The target is a lipoprotein from Enterobacterales.

Target sequence: MKRTILLVLITASLLLAGCGEKTPKCGSDDAKKLVVDIARKTIEKAMTLDKDVRITVENVRTISHESGLDVYQCAADLTFTKPGLKNSLPITYRVQKTDEGKGLFYINVSGL

Starting antibody Fv, with each chain numbered sequentially: VH: QITLKESGPTLVKPTQTLTLTCTFSGFSLPGVLVGASWIRQPPGKALEWLASIYLLDMKYYNPSLKSRLTVTKDTSKNQVVLTMTNMDPVDTATYYCARIEHRALAYWGQGTLVTVSS VL: DIQMTQSPSSLSTSVGDRVTITCRASQDISSYLAWYQQKPGKAPKLLIYDASSLQSGVASRFSGSGSGTDFTFTISSLQPEDVATYFCQQTYSTPLTFGQGTKLEIK

A model of the two together, with the target as the first chain:
């Protein structure tokens, strides 16, 4: 089973969750969930964000998959929704396994 | 170095609409989750937050004044604009704009005193 | 709305003394609190953000601590140029609110 490891400093949080030995695909639920968690935490350090703001990862595109290292390079729109507001921010993110354990993966988000 | 400057009228009659512009200079503004706030301070009184605007046009208003306030931005001019309708003598205050960093008001303009009088 | 209550409202002390100002929030605001210095006729200046983080360019004699509802601002050794009014502000949620201020004077 997957475990969450949080390592955060800059614009990216490491929250590792996943199934099996393969790196989660860009559009997988595991990858999207972690991207949203990283984004919310990063944003909340910089500004007040209402609890009713929903953040979703939309229009996911796989830019590349480095098969030797099983690393995905991804692009998407980070969409913010609440009553009276719907806006999007283009982001990129990189998904890779860690060397530390079974089924753990790492995401680095850019564009925040 | 980051600087901010408020501009607009210093004397306004009751019921008129106040428009203030905050101009930012001395920095490049890219896809960062920074924002701007408008704050006022009546002479000798506490600071009062009016409105904030962030990247992605997220806007927050003081609910006691929300029907009277509009905040907008023009990133091509590095400007944030506050509009406040139906001015009253009680609204006489120094009006500040400030840049938000780390949720706090990290850089402030010098302020502009707006007097509302007949 | 989150109310911010500062104590004391004014304080008179000597150069070199340790100064302590407290700020209490009407509800838990985590560490989302800022401290400002304001001199007469001037705009406020940010000193502390996130309860304890020192703003760039601010003297190290200024510090902050606390979380939840109770926060403390400290000047370790008062200097003549520290005569000002000091404000706390919660940065947790809108409407953003300030304390009423503490006027600091030198005896």
């Amino acid at each position: 089973m997957k475990r969450t490891i949080l390592l955060v400093l800059i614009t990216a949080s490491l929250l590792l969750a996943g199934c099996g030995e393969k790196t989660p695909k860009c559009g997988s639920d595991d990858a999207k969930k972690l991207v949203v968690d990283i984004a919310r935490k990063t944003i909340e350090k910089a500004m007040t964000l209402d609890k009713d703001v929903r953040i979703t990862v939309e229009n996911v595109r796989t830019i590349s998959h480095e098969s030797g290292l099983d690393v995905y390079q991804c692009a998407a729109d980070l969409t913010f929704t609440k009553p009276g507001l719907k806006n999007s921010l283009p982001i990129t993110y990189r998904v890779q396994k860690t060397d530390e354990g079974k089924g753990l993966f790492y995401i680095n988000v850019s564009g925040l | 170095q980051i600087t901010l400057k408020e501009s607009g009228p210093t004397l306004v009659k009751p019921t008129q609409t106040l428009t203030l512009t905050c101009t930012f200079s001395g920095f490049s503004l890219p896809g960062v989750l920074v924002g701007a706030s408008w704050i006022r301070q009546p002479p000798g009184k506490a600071l009062e937050w009016l409105a904030s605007i962030y990247l992605l046009d997220m806007k927050y208003y003081n609910p006691s004044l929300k029907s009277r306030l509009t905040v907008t931005k023009d990133t091509s001019k590095n400007q944030v604009v506050l509009t406040m309708t139906n001015m009253d003598p009680v609204d006489t205050a120094t009006y500040y704009c400030a840049r938000i960093e780390h949720r706090a008001l990290a850089y402030w303009g010098q302020g502009t005193l707006v007097t509302v009088s007949s | 709305d989150i109310q911010m209550t500062q104590s004391p409202s004014s304080l008179s002390t000597s150069v070199g003394d340790r100064v302590t100002i407290t700020c209490r929030a009407s509800q838990d605001i985590s560490s989302y609190l800022a401290w400002y210095q304001q001199k007469p006729g001037k705009a406020p200046k940010l000193l502390i953000y996130d309860a304890s983080s020192l703003q760039s360019g601010v003297a190290s004699r200024f510090s902050g601590s606390g979380s939840g509802t109770d926060f403390t601002f400290t000047i370790s050794s008062l200097q003549p140029e520290d005569v000002a009014t000091y404000f706390c502000q919660q940065t947790y949620s809108t409407p953003l609110t300030f304390g009423q201020g503490t006027k600091l004077e030198i005896k």

All structures and binding changes here come from a model's prediction and assessment of each interface, not from measurements.

## Design 1: VH position 103

The first substitution is valine in place of VH Arg103. This CDR-H3 arginine lies against target Lys45, Ala46 and Met47 and hydrogen-bonds to the backbone of Glu44, Ala46 and Met47.

The variant scores far below the starting design, which remains the current lead. The model cannot place it confidently. Arginine probably suits the exposed carbonyls at the end of the target helix, which valine's short, nonpolar side chain cannot satisfy.

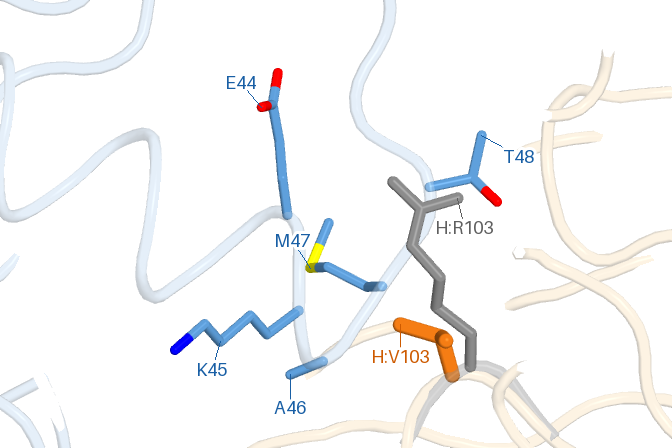
Valine (orange) in place of VH Arg103 (gray), overlaid on the earlier pose beside target residues Glu44 to Thr48 (blue). These views use one predicted model apiece and draw its polar contacts as dashes; the text goes by what most predictions agree on, which may be fewer bonds.

## Design 2: VH 103 and VL 93

Next comes alanine in place of the helix-binding VH Arg103, with aspartate in place of VL Ser93, which only grazes target Thr48.

This is a far poorer predicted binder, again without a reliable pose, and is dropped. Losing arginine is the likeliest cause, though this pair cannot separate the two effects.

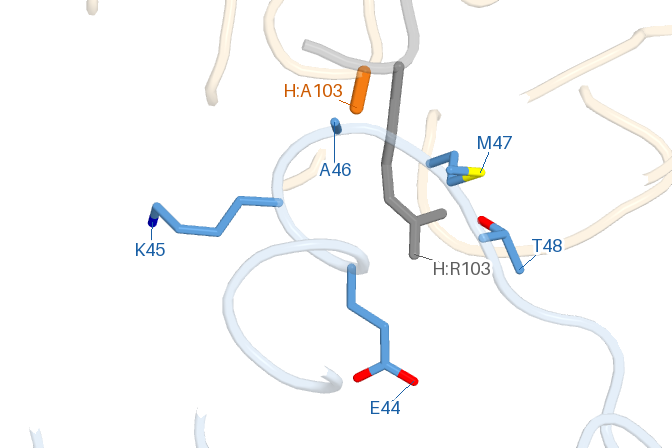
Alanine in place of VH Arg103, with target residues Glu44 to Thr48.

## Design 3: VH position 54

This design has leucine in place of VH Tyr54, a CDR-H2 residue resting on target Met47.

It ranks better and becomes the current lead. Leucine keeps the Met47 contact while its neighbors shift. VH Leu56 reaches target Ser88, VH Met58 trades target Met47 for Val53, and VH Tyr60 moves its hydrogen bond from the backbone of target Thr48 to that of Asp50. VH Arg103 loses its bond to target Met47. The smaller side chain may let the loop settle more comfortably.

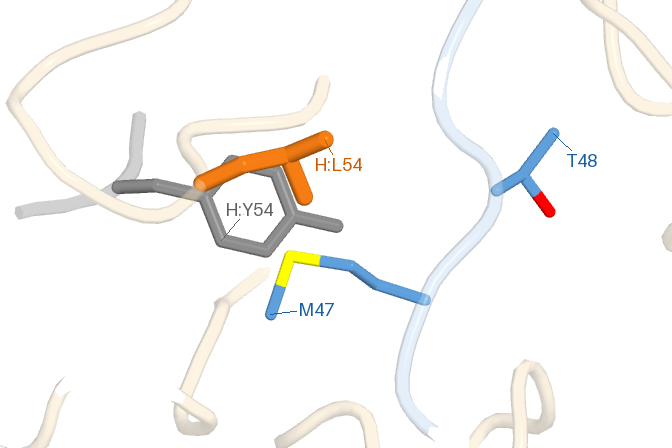
Leucine in place of VH Tyr54, with target Met47 and Thr48.

## Design 4: VL 93 and 95

Threonine goes in place of both VL Ser93, at the fringe of target Thr48, and VL Pro95, which has no consistent target contact.

Predicted binding is essentially unchanged, so the current lead stays. Neither threonine engages further. Elsewhere, gains and losses may cancel: among other shifts, VH Tyr60 gains a hydrogen bond to target Lys82, while VL Leu96 leaves target Thr48.

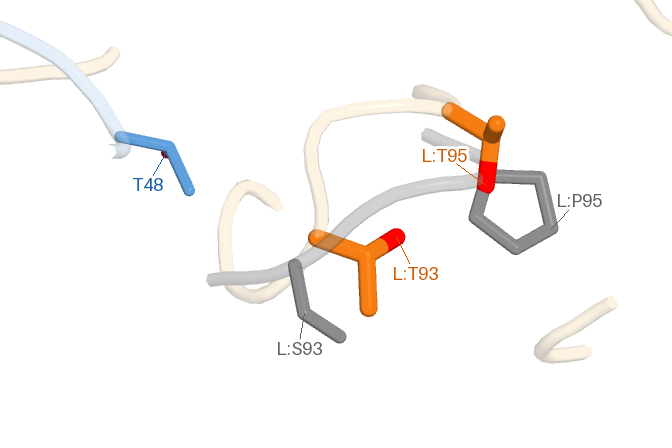
Threonines in place of VL Ser93 and Pro95, with target Thr48.

## Design 5: VL position 94

Here the substitution is tyrosine in place of VL Thr94, which hydrogen-bonds to target Asp50 from CDR-L3.

It is predicted to strengthen binding and is carried forward. Tyrosine lies against target Thr48 and hydrogen-bonds to its backbone, and VH Leu33 picks up target Leu112. A ring that both covers the target loop and bonds to it plausibly offers more than threonine did.

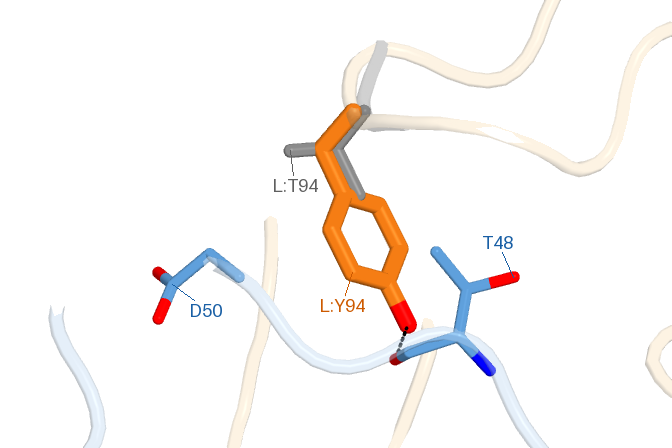
Tyrosine in place of VL Thr94, with target Thr48 and Asp50.

## Design 6: VH 60 and VL 93

Arginine in place of VH Tyr60, which leans on target Asp50, comes with lysine in place of VL Ser93, near target Thr48.

The pair ranks worse and is set aside. Arginine forms a salt bridge with Asp50 but also approaches the positive target Lys82, while the new lysine stays peripheral. Repulsion, or loss of the ring, may outweigh the salt bridge.

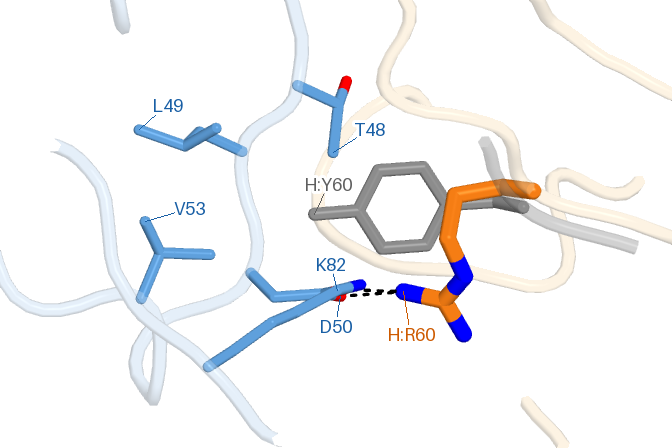
Arginine in place of VH Tyr60, with target residues including Asp50 and Lys82.

## Design 7: VH 59 and 101

This design puts aspartate in place of VH Lys59 and valine in place of VH Glu101. The originals merely brush target Lys82 and Ala46, respectively.

It scores level with the current lead, which is retained. VH Asp59 hydrogen-bonds to Lys82 through its backbone, VH Val101 remains marginal, and VH Arg103 meets target Thr48. Neither original charge appears essential.

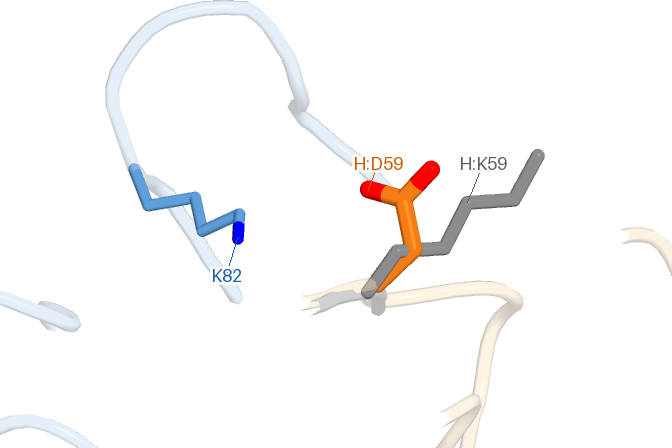
Aspartate in place of VH Lys59, with target Lys82.

## Design 8: VH 58 and 101

Tryptophan in place of VH Met58 is paired with arginine in place of VH Glu101. The methionine nestles among target Leu49, Val53, Phe80 and Leu85, while the glutamate skims target Ala46.

The result ranks far worse and is discarded. Tryptophan reaches target Lys82 and hydrogen-bonds to Asn87, but abandons Leu49 and Leu85. The arginine makes little contact, yet nearby VH Ile100 loses target Met47 and VH His102 loses its backbone bond to Ala46. Tryptophan may be too bulky for the hydrophobic patch, arginine may disturb CDR-H3, or both.

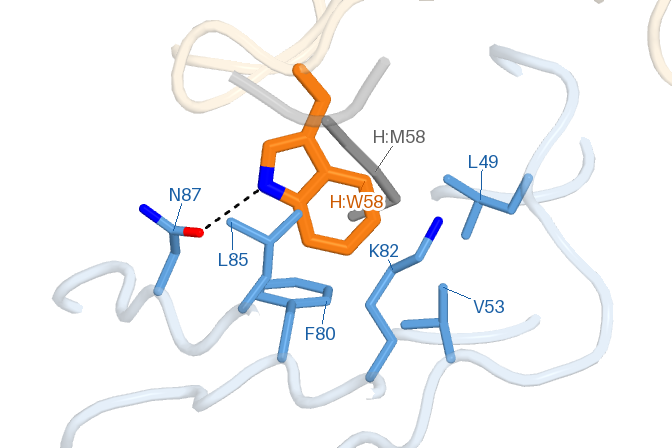
Tryptophan in place of VH Met58, with target Leu49, Val53, Phe80, Lys82, Leu85 and Asn87.

## Design 9: VL position 93

Aspartate in place of VL Ser93, on the edge of target Thr48, now appears alone.

The ranking hardly moves, and the current lead stands. Aspartate is as peripheral as serine. Although the background has since changed, this supports attributing design 2's decline to the missing VH Arg103.

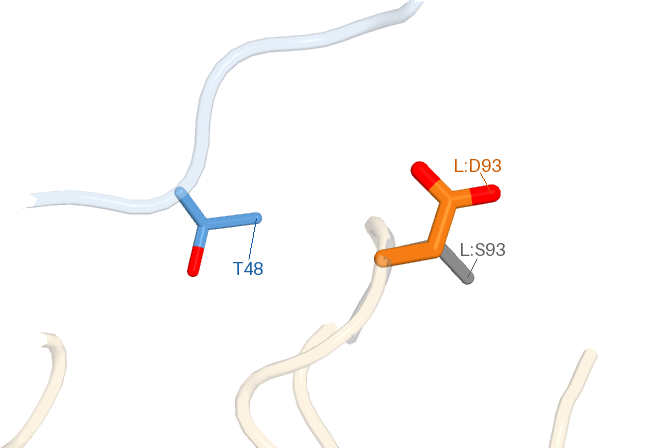
Aspartate in place of VL Ser93, with target Thr48.

## Design 10: VH 55 and 101

Valine goes in place of VH Leu55, which touches target Ile43 and Phe80, and glycine in place of VH Glu101, just within reach of target Ala46.

Together they are predicted to weaken binding, and neither is kept. Valine contacts target Met47 instead. VH Met58 loses target Phe80, and VH Leu33 and His102 let go of Ala46. Valine may be too short, and glycine may loosen CDR-H3.

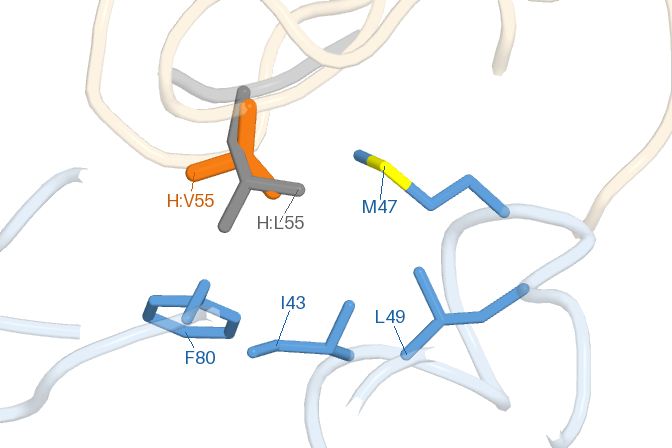
Valine in place of VH Leu55, with target Ile43, Met47, Leu49 and Phe80.

## Design 11: VH 33 and 54

This design has valine in place of VH Leu33, which contacts target Ile43, Ala46 and Leu112, and tyrosine back in place of VH Leu54, beside target Met47.

It scores far below the current lead. Valine gains Met47 but loses Leu112. Tyrosine keeps Met47, while neighboring VH Leu55 comes away from target Ile43 and Phe80. Design 3 suggests that tyrosine bears part of the cost, and valine's shorter reach may add to it.

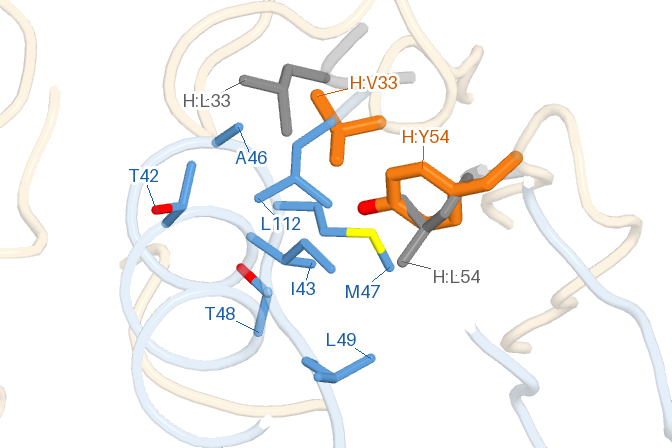
Valine in place of VH Leu33 and tyrosine in place of VH Leu54, with target residues including Ile43, Ala46, Met47 and Leu112.

## Design 12: VH 56 and VL 94

Tyrosine in place of VH Leu56 accompanies isoleucine in place of VL Tyr94. The leucine lies across target Phe80, Asn87, Ser88 and Leu89, its backbone bonded to Asn87, while VL Tyr94 holds target Thr48.

A far poorer predicted binder results, leaving the current lead in place. VH Tyr56 misses Ser88, VH Val32 loses Leu89, and the isoleucine scarcely reaches Thr48, forfeiting the hydrogen bond. Both substitutions could contribute.

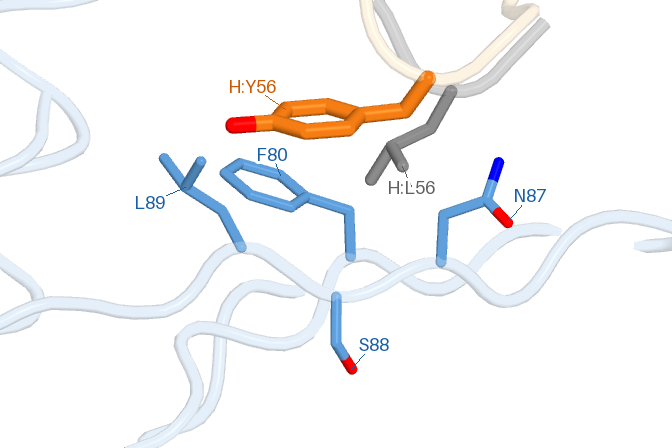
Tyrosine in place of VH Leu56, with the earlier binder overlaid on the new pose beside target Phe80, Asn87, Ser88 and Leu89.

## Design 13: VH position 56

The sole substitution is phenylalanine in place of VH Leu56, on the target strands bearing Phe80 and Asn87 to Leu89.

It ranks worse, so leucine stays. Phenylalanine keeps the same partners and VH Leu55 gains target Met47, so the contacts do not explain the decline. A rigid ring may fit here less well, which would also agree with design 12.

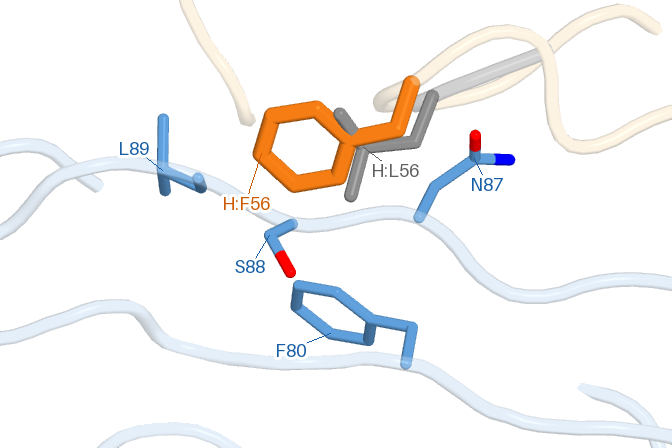
Phenylalanine in place of VH Leu56, with target Phe80, Asn87, Ser88 and Leu89.

## Design 14: VH 102 and VL 94

Lysine goes in place of VH His102, whose backbone bonds to that of target Ala46, and threonine returns in place of VL Tyr94, the partner of target Thr48.

The combination scores below the current lead and is dropped. Lysine preserves the backbone bond, while threonine swaps Thr48 for target Asp50. Given design 5, losing tyrosine is the likelier cause.

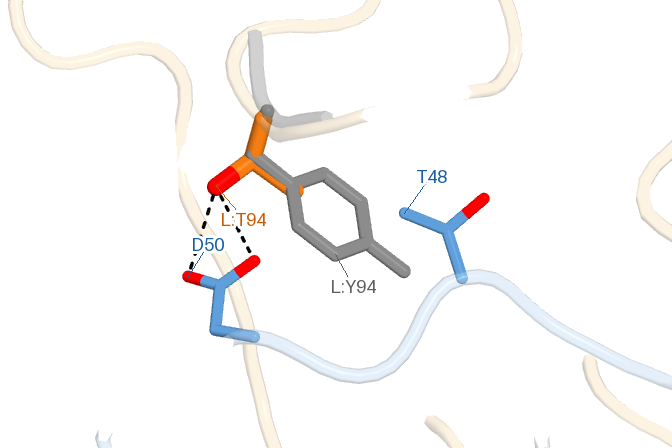
Threonine in place of VL Tyr94, with target Thr48 and Asp50.

## Design 15: VH 30 and 58

Alanine in place of VH Pro30, which makes no lasting target contact, joins isoleucine in place of VH Met58, amid target Leu49, Val53, Phe80 and Leu85.

This is a better predicted binder and becomes the current lead. Alanine stays clear of the target, and isoleucine keeps methionine's partners. New hydrogen bonds link the VH Lys59 backbone to target Lys82, and VH Tyr60 to target Asp52 and the Asp50 backbone, though VH Leu33 loses target Ala46. The stiffer isoleucine may steady CDR-H2, or removing proline may relax CDR-H1.

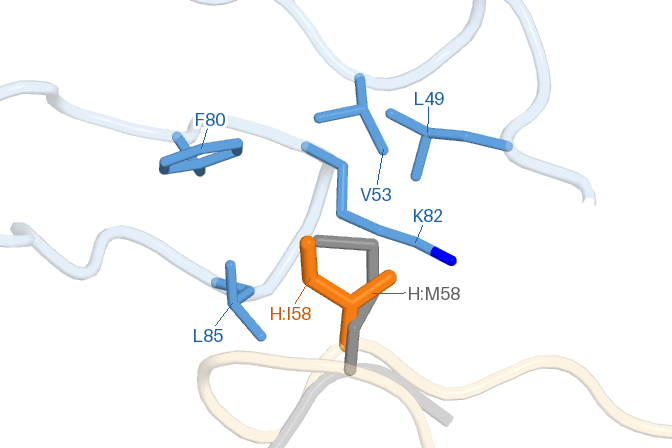
Isoleucine in place of VH Met58, with target Leu49, Val53, Phe80, Lys82 and Leu85.

## What the predictions favor

Design 15 is the best overall, ranking far better than the start, with a confidently predicted interface. It carries VH Ala30, Leu54 and Ile58, plus VL Tyr94.

Its sequence: VH: QITLKESGPTLVKPTQTLTLTCTFSGFSLAGVLVGASWIRQPPGKALEWLASILLLDIKYYNPSLKSRLTVTKDTSKNQVVLTMTNMDPVDTATYYCARIEHRALAYWGQGTLVTVSS VL: DIQMTQSPSSLSTSVGDRVTITCRASQDISSYLAWYQQKPGKAPKLLIYDASSLQSGVASRFSGSGSGTDFTFTISSLQPEDVATYFCQQTYSYPLTFGQGTKLEIK

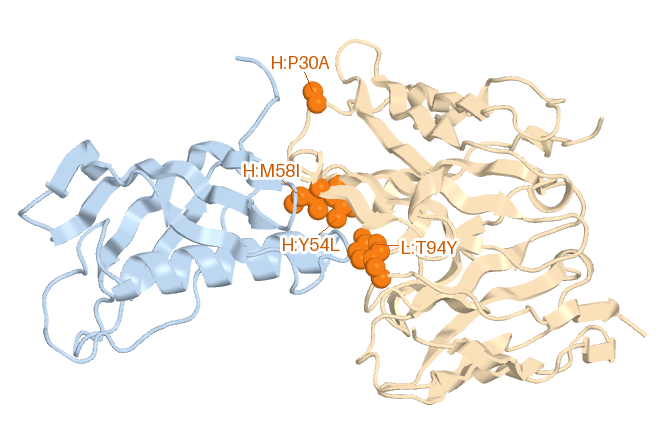
The final complex, with the target pale blue, the binder pale orange and side chains that differ from the start as orange spheres.

The predictions favor medium-sized aliphatic side chains across the target's hydrophobic surface. Leucines at VH 33, 54, 55 and 56 together cover target Ile43, Met47, Phe80, Leu89 and Leu112, and isoleucine at VH 58 meets the patch around target Leu49 and Leu85. The evidence at VH 33, 55 and 58 comes only from paired substitutions.

Along the target's helix end and the following loop, the model prefers long or aromatic hydrogen-bond donors: VH Arg103 at the target Glu44 backbone, VL Tyr94 at target Thr48 and, less certainly, VH Tyr60 at target Asp50 and Asp52. VL 93 appears tolerant.

The changes to avoid, by these predictions, are small side chains at VH 103 and aromatic rings at VH 54 or 56. The paired designs also caution against tryptophan at VH 58, valine at VH 33 or 55, glycine or arginine at VH 101, and a positive charge at VH 60, close to target Lys82.